# A nanobody for a monooxygenase from Phaeobacter italicus

The target is antibiotic biosynthesis monooxygenase from the bacterium Phaeobacter italicus, possibly one domain of it. The binder is a nanobody, which meets its target mainly through three loops, CDR1, CDR2 and CDR3. Residues are numbered sequentially along each chain as shown.

Target sequence: MWCKTNSEPQRESTVQEAIIVTIKPIRETREALISMLKGMIRKTQDFPGCLTARFLDSQDRKELVIFQVWDSSEALEAYLTWRAERGDFMQINDYIEEEQVFRTYSVLV

Starting binder sequence: QVQLVESGGGLVQAGGSLRLSCAASGSTNNILRAGWYRQAPGKQRELVAAIAISGRINYADSVKGRFTLSRDNAKNTVYLQMNSLKPEDTAVYYCNVLSPSNYWGQGTQVTVSS

Computed backbone of the complex, before any changes:
């Protein structure tokens, strides 16, 4: 680790970032949405900087959760930009009751 | 849905300054990126400055050191401070918010006279 002074500060880009996406599927098309999202998440797992991507169902089946961990905030930002510019977020709008909720976190451990 | 209200454009002499504002309302708790693009006549729309969800700001090379993007602590307004303006900065400036769909303002004209 290089130092430019007495000590090199930790760079922000080395902090892992997590994102949790919460989705409320329309009941009648829930299985179609799940199938579509499974395909998308398989591609997410191969995107540069993705450390994990999991797709979760709530116990009452009314909520789907996407949980991802990225090796840096830059990698997460690149991924989100790529998805948005492809129109992928708009593609699912007809299958959800309301817009997805995105929350990001710095990973502490 | 997100609604964008842009302000601050106009006519200014070379070397002058302008401050653009973009106020976002509606479903604003999912803003992944916010910033400004511009389009000069006969040119493609280009990024000027954007702030990512992490807080990191990217500037086009042509505006670095002259333009400053900032965000209001109220979380719903971004500002573009444009200093040392040049005639080549003349363009329609568009606010852009990714949340998570792309939303665009109607554009505000900036004209820099020599």
């Amino acid at each position: 680790m290089w130092c430019k002074t007495n000590s090199e500060p930790q760079r922000e880009s080395t902090v892992q970032e997590a994102i949790i996406v919460t989705i409320k599927p329309i009941r009648e098309t829930r299985e179609a949405l799940i199938s579509m999202l499974k395909g998308m998440i398989r591609k997410t797992q191969d995107f540069p900087g993705c450390l994990t991507a999991r797709f979760l169902d709530s116990q009452d089946r009314k909520e789907l959760v996407i949980f991802q961990v990225w090796d840096s905030s830059e990698a997460l930002e690149a991924y989100l930009t790529w998805r948005a510019e492809r129109g992928d977020f708009m593609q699912i709008n007809d299958y959800i009751e309301e817009e997805q909720v995105f929350r990001t976190y710095s990973v502490l451990v | 849905q997100v609604q964008l209200v842009e302000s601050g454009g106009g006519l200014v002499q070379a070397g002058g300054s302008l401050r653009l504002s973009c106020a976002a309302s509606g479903s604003t708790n999912n803003i992944l990126r916010a910033g400004w693009y511009r389009q000069a006549p006969g040119k493609q729309r280009e990024l000027v400055a954007a702030i990512a969800i992490s807080g990191r700001i990217n500037y086009a090379d042509s505006v670095k050191g002259r333009f400053t993007l900032s965000r209001d602590n109220a979380k719903n307004t971004v500002y573009l401070q444009m200093n040392s303006l040049k005639p080549e900065d003349t363009a329609v400036y568009y606010c852009n918010v990714l949340s998570p769909s792309n939303y665009w303002g109607q554009g505000t004209q900036v004209t820099v006279s020599s």

The starting nanobody sits on a surface built from helix and strand. In CDR1, binder N30 reaches target Q100 and F102, L32 rests against L80 and F102, and R33 hydrogen-bonds T81. In CDR2, A52 and S54 meet E77, I53 meets T104, and R56 lies along E74. In CDR3, L98 touches A84, and P100 sits against F89 and F102. The site thus mixes greasy patches with acidic side chains.

Both the structures and the verdicts here are computed: they express how good an interface is predicted to be, and no experiment stands behind them.

Each candidate is compared with the baseline, the best design so far.

## R33->Y + S101->P

What happens if CDR1 R33, which hydrogen-bonds target T81, becomes Y while CDR3 S101, in slight contact with M90, becomes P?

Predicted affinity decreases, and the baseline stays. The model finds no dependable placement for the loops, so there are no new contacts to read. Losing R33's positive charge near acidic E77 and E85 may contribute, but the two mutations are not separated.

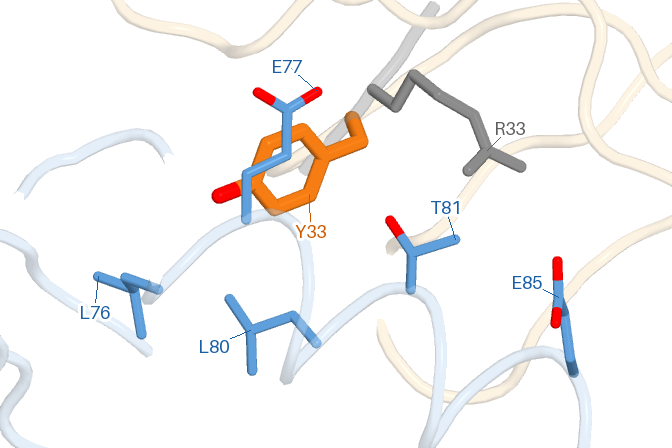
R33->Y in close-up, with the old side chain gray, the new one orange and target residues L76, E77, L80, T81 and E85 blue. These views use one predicted model apiece and draw its polar contacts as dashes; the discussion ignores those that don't recur across predictions.

## S99->D

CDR3 S99 has no lasting contact with the target. Does an acidic side chain help here?

The modelled interface deteriorates, so S99 remains. No reliable arrangement emerges for D99. A plausible reason is charge: target E99 is nearby, and two negative side chains repel.

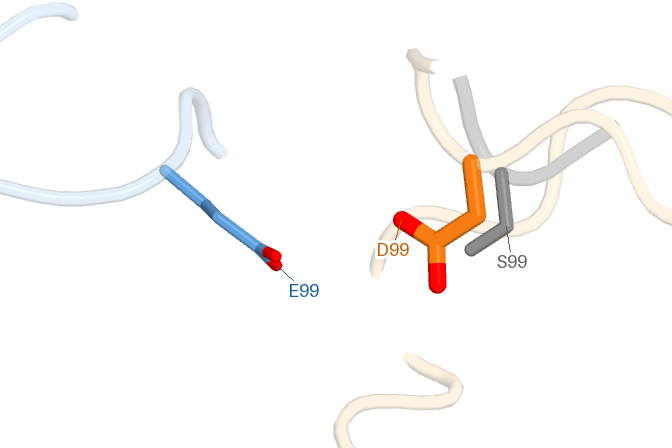
S99->D in close-up, with target residue E99.

## S54->K

CDR2 S54 hydrogen-bonds target E77. What does a longer, positively charged side chain do in its place?

Predicted affinity is essentially unchanged, and the baseline is kept. K54 lies against E17 and hydrogen-bonds S106, while neighbouring A52 loses its contact with E77. The new contacts probably just offset the lost ones.

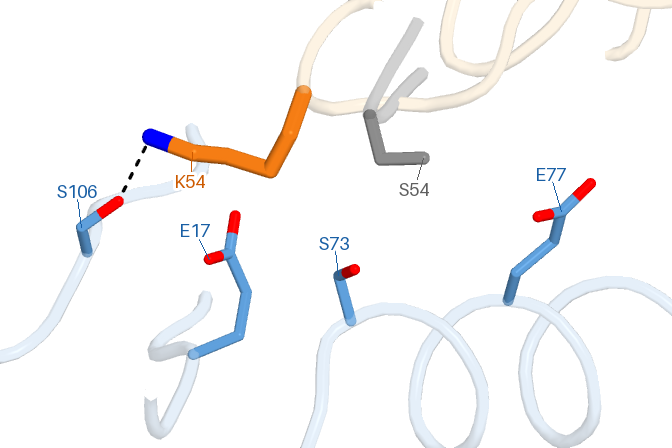
S54->K in close-up, with target residues E17, S73, E77 and S106.

## Y103->R

Y103, late in CDR3, makes no lasting contact with the target. Can changing it to R matter?

It does: the modelled interface improves, and R103 joins the baseline. Yet R103 does not touch the target either. The visible change is in CDR2, where I53 gains contact with E77 and A52 loses it. These contacts don't explain the gain.

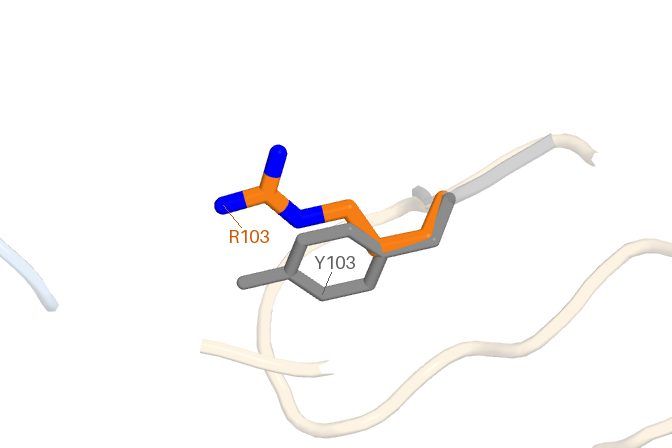
Y103->R in close-up, with the old binder laid onto the new pose and no target residue close enough to be drawn.

## P100->V

CDR3 P100 sits against target F89 and F102. What if V takes its place?

Predicted affinity increases, and V100 is carried forward. V100 keeps F102 but exchanges F89 for E99. Elsewhere, Q1 reaches M90, T28 hydrogen-bonds E99 through its backbone, and N29 hydrogen-bonds E99, while N30 gives up Q100 and F102. The new CDR1 links to E99 probably outweigh that loss.

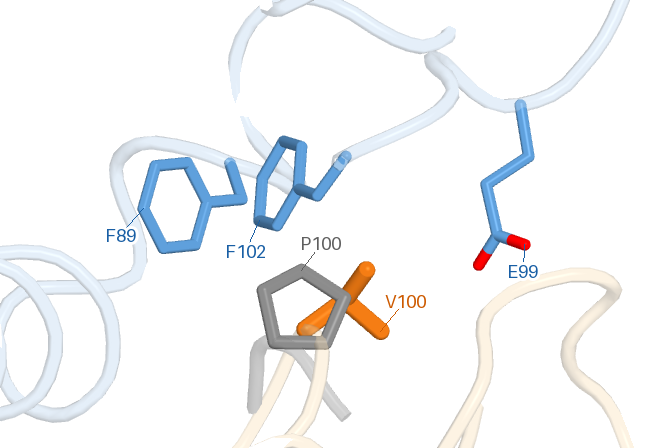
P100->V in close-up, with target residues F89, E99 and F102.

## L98->Y

In the baseline, CDR3 L98 rests against target L80. Would an aromatic ring with a polar hydroxyl serve better?

The modelled interface deteriorates sharply, and L98 stays. Y98 has no trustworthy position from which to read contacts. Its greater bulk is a likely problem among the helix residues around it.

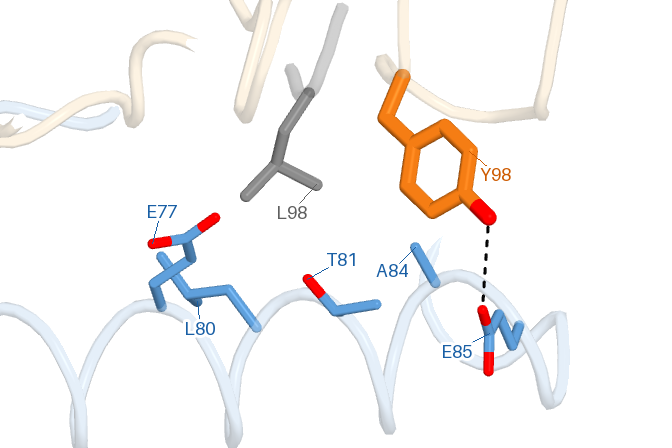
L98->Y in close-up, with target residues E77, L80, T81, A84 and E85.

## A52->T + N102->D

CDR2 A52 lightly meets target E77, and CDR3 N102 hydrogen-bonds E85. How does the candidate fare with T52 and D102?

Predicted affinity falls a long way, and neither mutation is kept. The model commits to no clear pose. D102 would set a negative charge facing E85, a likely source of repulsion, though A52->T may share the blame.

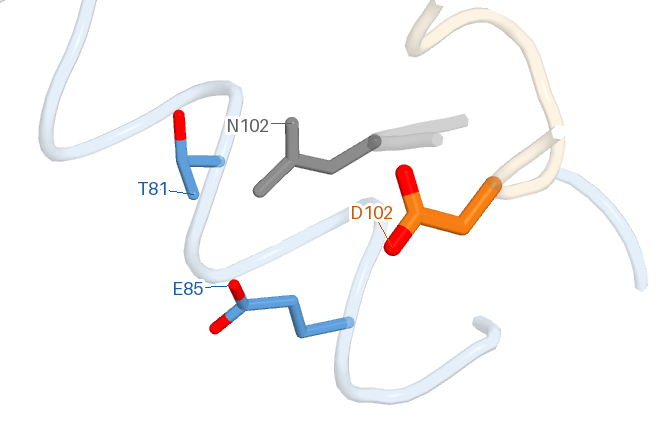
N102->D in close-up, with target residues T81 and E85.

## S99->P

S99 now lightly touches target F102. Is rigid, less polar P an advantage?

The modelled interface deteriorates, so the baseline holds. P99 does lie against F102, L32 gains T104, and I53 gains a backbone hydrogen bond to E77. But Q1 loses M90, I53 loses E17, and V100 loses E99. With gains and losses so mixed, the contacts don't settle the cause.

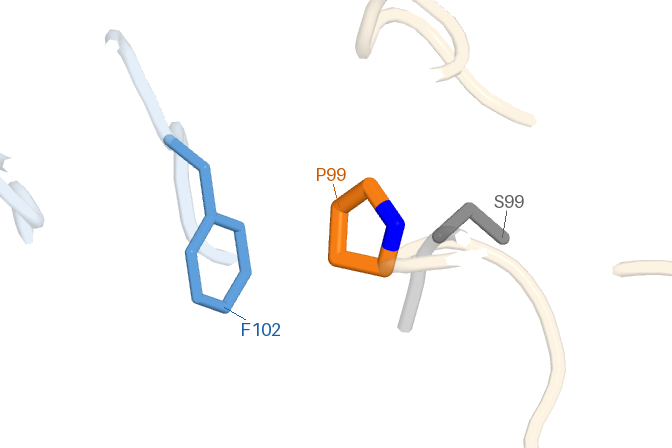
S99->P in close-up, with target residue F102.

## S27->W

CDR1 S27 hydrogen-bonds target E99. What does a large aromatic side chain do there?

Predicted affinity decreases, and S27 stays. The binder shifts, and W27 finds no lasting partner. N30 gains the backbone of F102 and L98 gains T81, but Q1 loses M90, T28 loses E99, and N29 loses V101. W27 is probably too bulky for the baseline arrangement.

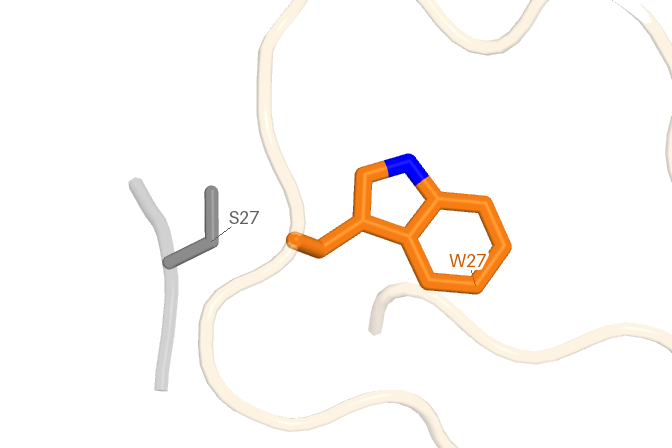
S27->W in close-up, with the old binder laid onto the new pose and no target residue close enough to be drawn.

## L98->W

L98 still rests against target L80. Can the largest aromatic side chain cover more of the helix?

The modelled interface becomes much worse, and L98 is retained. As with Y98, no dependable pose appears. Excess size is again the likely reason.

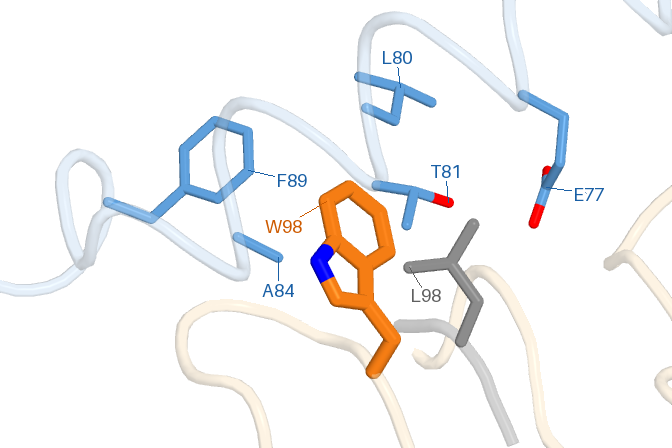
L98->W in close-up, with target residues E77, L80, T81, A84 and F89.

## S54->N

By now S54 makes only light contact with target E17 and S73. Does a slightly longer, uncharged polar side chain do more?

Predicted affinity increases, and N54 enters the baseline. It hydrogen-bonds S73 and rests against it, although N29 loses V101 and I53 loses E17. The larger polar side chain probably suits polar S73 better.

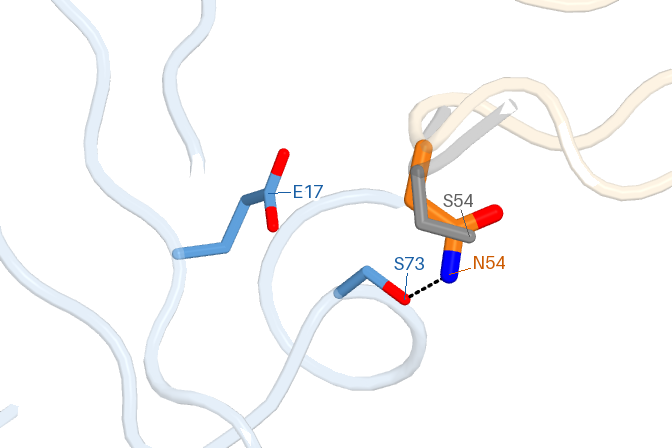
S54->N in close-up, with target residues E17 and S73.

## S27->G + R103->Y

S27 hydrogen-bonds target E99, while R103 touches nothing on the target. What follows from removing the first side chain and returning the second to Y?

The modelled interface improves, and both mutations are carried forward. G27 has no lasting contact and Y103 only grazes M90. N29, however, now lies against E99 and hydrogen-bonds its backbone, while V100 loses F102. N29 may be making up for S27, but the gain can't be assigned to either mutation.

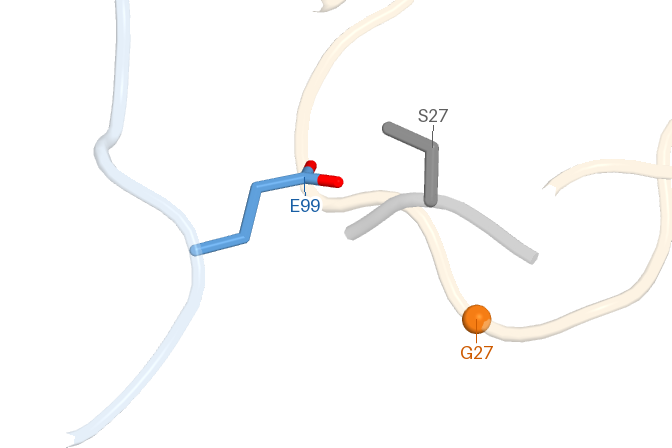
S27->G in close-up, with target residue E99.

## N30->K + R56->Y

CDR1 N30 hydrogen-bonds target E99 and the backbone of Q100 and F102, and lies against F102. CDR2 R56 forms a salt bridge with E12, hydrogen-bonds the backbone of Q10, and covers Q10, R11 and E12. Can K30 and Y56 replace them?

Predicted affinity drops heavily, and the baseline stands. K30 has no lasting contact, Y56 keeps only E12, and N29 loses E99, while I53 gains T104. Losing the R56 salt bridge probably hurts, but N30's contacts vanish too.

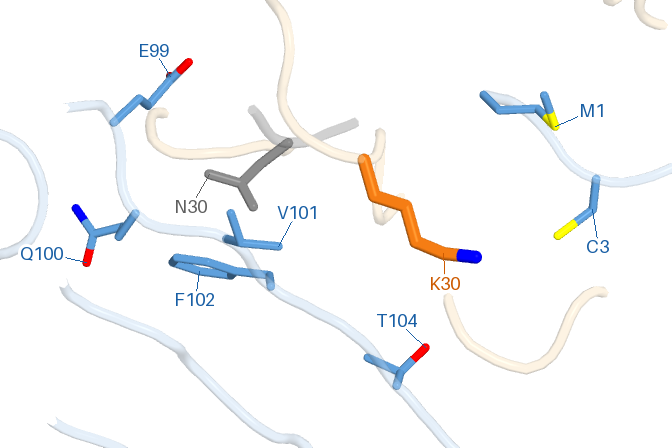
N30->K in close-up, with target residues M1, C3, E99, Q100, V101, F102 and T104.

## R56->W + L98->S

R56 holds the same contacts with target Q10, R11 and E12, and L98 now rests against T81. What if they become W and S?

The modelled interface deteriorates, and neither is adopted. The binder adopts a different pose: W56 lies against N93, I96, E97, E98 and E99, while S98 touches nothing steadily. W56 can't replace R56's charge pairing, a likely cost, though S98 also gives up a greasy contact.

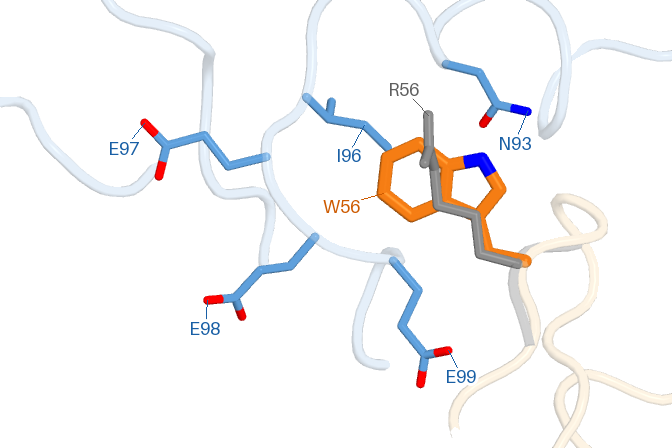
R56->W in close-up, with the old binder laid onto the new pose and target residues N93, I96, E97, E98 and E99.

## T28->R + N102->Q

T28 hydrogen-bonds target E99, and N102 hydrogen-bonds E85 and lies against it. Do longer side chains strengthen both ends?

Predicted affinity decreases greatly, so both are rejected. R28 gains a salt bridge with E98 and several contacts with E99. Q102 only skims T81, A84 and E85, and N29 trades some of its E99 contacts for the backbone of Q100 and F102. Losing the N102 hydrogen bond may outweigh R28's gains, but the pair leaves this open.

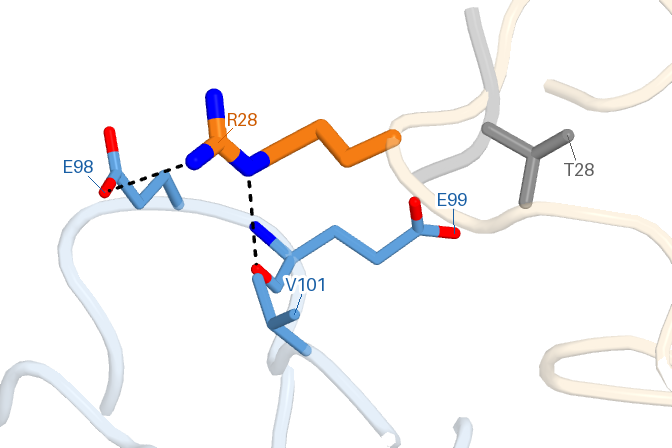
T28->R in close-up, with target residues E98, E99 and V101.

## N54->F + Y103->N

N54 hydrogen-bonds target S73 and rests against it, and Y103 grazes M90. Would F54 and N103 be an improvement?

The modelled interface is far poorer, and the baseline is unchanged. The pose shifts. F54 covers S73, L76, E77 and T104, L32 gains L80, A52 gains E77, and R33 forms a salt bridge with E85. But N103 has no lasting contact, and N29 loses E99. F54 can't replace N54's side-chain hydrogen bond, one possible cost within this pair.

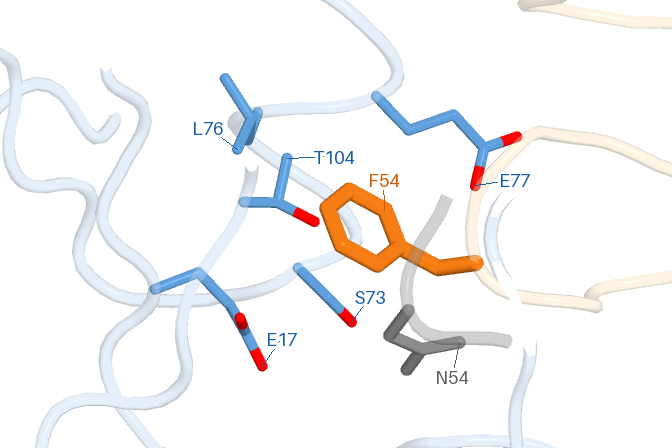
N54->F in close-up, with target residues E17, S73, L76, E77 and T104.

## S99->V

S99 lightly touches target A84, F89 and E99. Does a greasy side chain use this spot better?

Predicted affinity falls steeply, and S99 remains. No reliable pose is available to show what V99 does. Its extra bulk over S may be unwelcome, but that is only a guess.

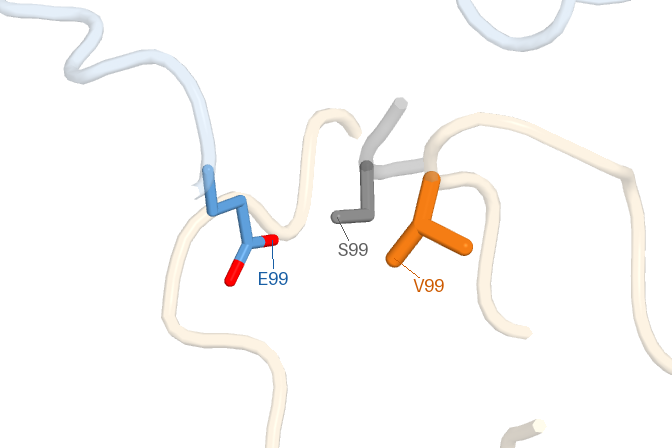
S99->V in close-up, with target residue E99.

## I53->Q

CDR2 I53 lies against target L76 and E77, and its backbone hydrogen-bonds E77 and T104. Can a polar side chain do as well?

The modelled interface worsens severely, and I53 is kept. Q53 hydrogen-bonds T104 and the backbone of F102 and T104, and L32 gains L80, but N29 loses E99. Polar Q53 also gives up the greasy contact with L76, a likely reason for the fall.

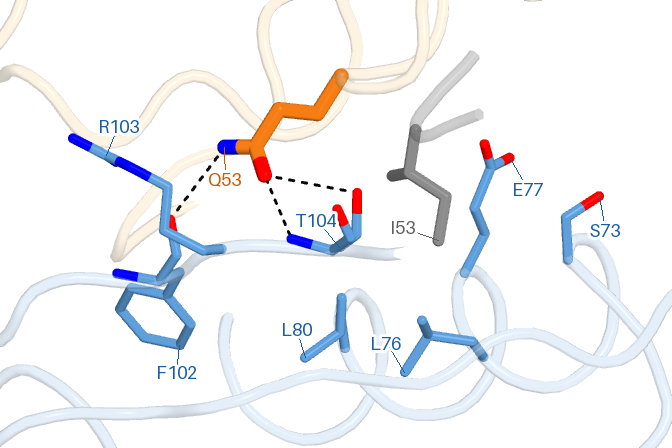
I53->Q in close-up, with target residues S73, L76, E77, L80, F102, R103 and T104.

## N30->T + I53->L

N30 reaches target E99, Q100 and F102, while I53 holds L76, E77 and T104. Are T30 and L53 close enough substitutes?

Predicted affinity again drops far, and the baseline survives. T30 keeps E99 and F102 but loses the hydrogen bonds to the backbone of Q100 and F102. L53 keeps only T104. N54 gains E17 but no longer rests against S73, and T28 loses E99. Shorter T30 probably can't replace N30's reach, though L53 also loses contacts.

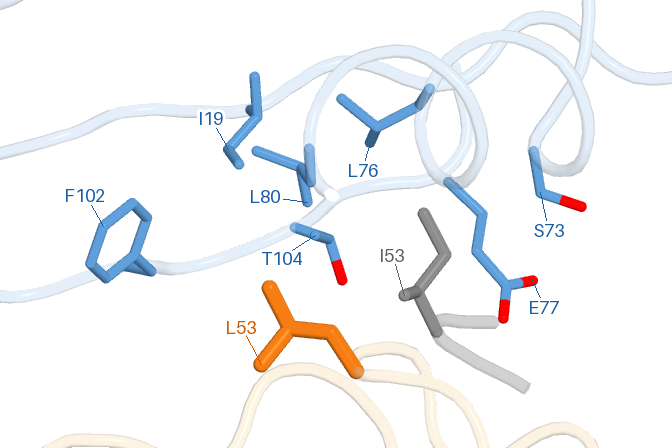
I53->L in close-up, with target residues I19, S73, L76, E77, L80, F102 and T104.

## The best design

The baseline now standing is the overall best, with predicted affinity far above the start. It differs from the starting binder by S27->G, S54->N and P100->V; position 103 is Y again.

Final binder sequence: QVQLVESGGGLVQAGGSLRLSCAASGGTNNILRAGWYRQAPGKQRELVAAIAINGRINYADSVKGRFTLSRDNAKNTVYLQMNSLKPEDTAVYYCNVLSVSNYWGQGTQVTVSS

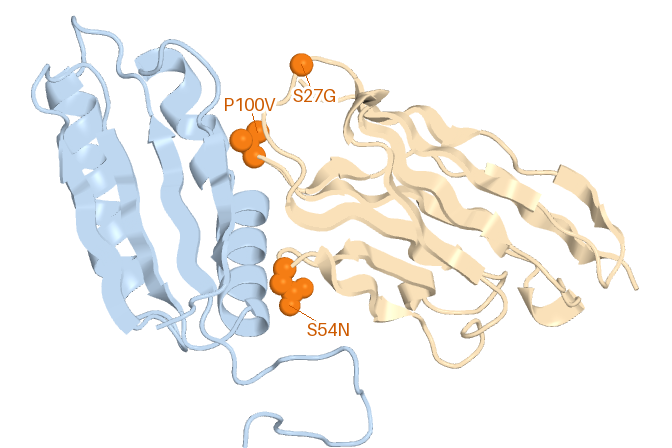
The whole final complex, with the target pale blue, the binder pale orange and the side chains that differ from the start as orange spheres.

## What this target wants from a binder

The predictions favor a CDR1 that gathers around target E99, Q100 and F102. T28, N29 and N30 do this with small polar side chains, and both candidates that change N30 fare much worse, though always with a partner mutation. At position 27, W is unfavorable, while G is accepted alongside a change at 103. R33 is best kept: in the final model it forms a salt bridge with E77 and hydrogen-bonds T81.

In CDR2, I53 appears to need its greasy side chain against L76; Q alone is costly. N54 suits S73, where K brings no gain over S. R56 pairs with E12, and both candidates without it lose ground, again in combinations.

In CDR3, L98 favors a mid-sized greasy side chain, since Y and W each fail alone. V100 is preferred to P. N102 should probably stay to meet E85, and S99 should stay small, as D, P and V all do worse. Position 103 yields no clear rule.

The predictions advise against adding negative charge near the target's acidic residues, forcing bulk into CDR3, or judging a mutation by its new contacts alone.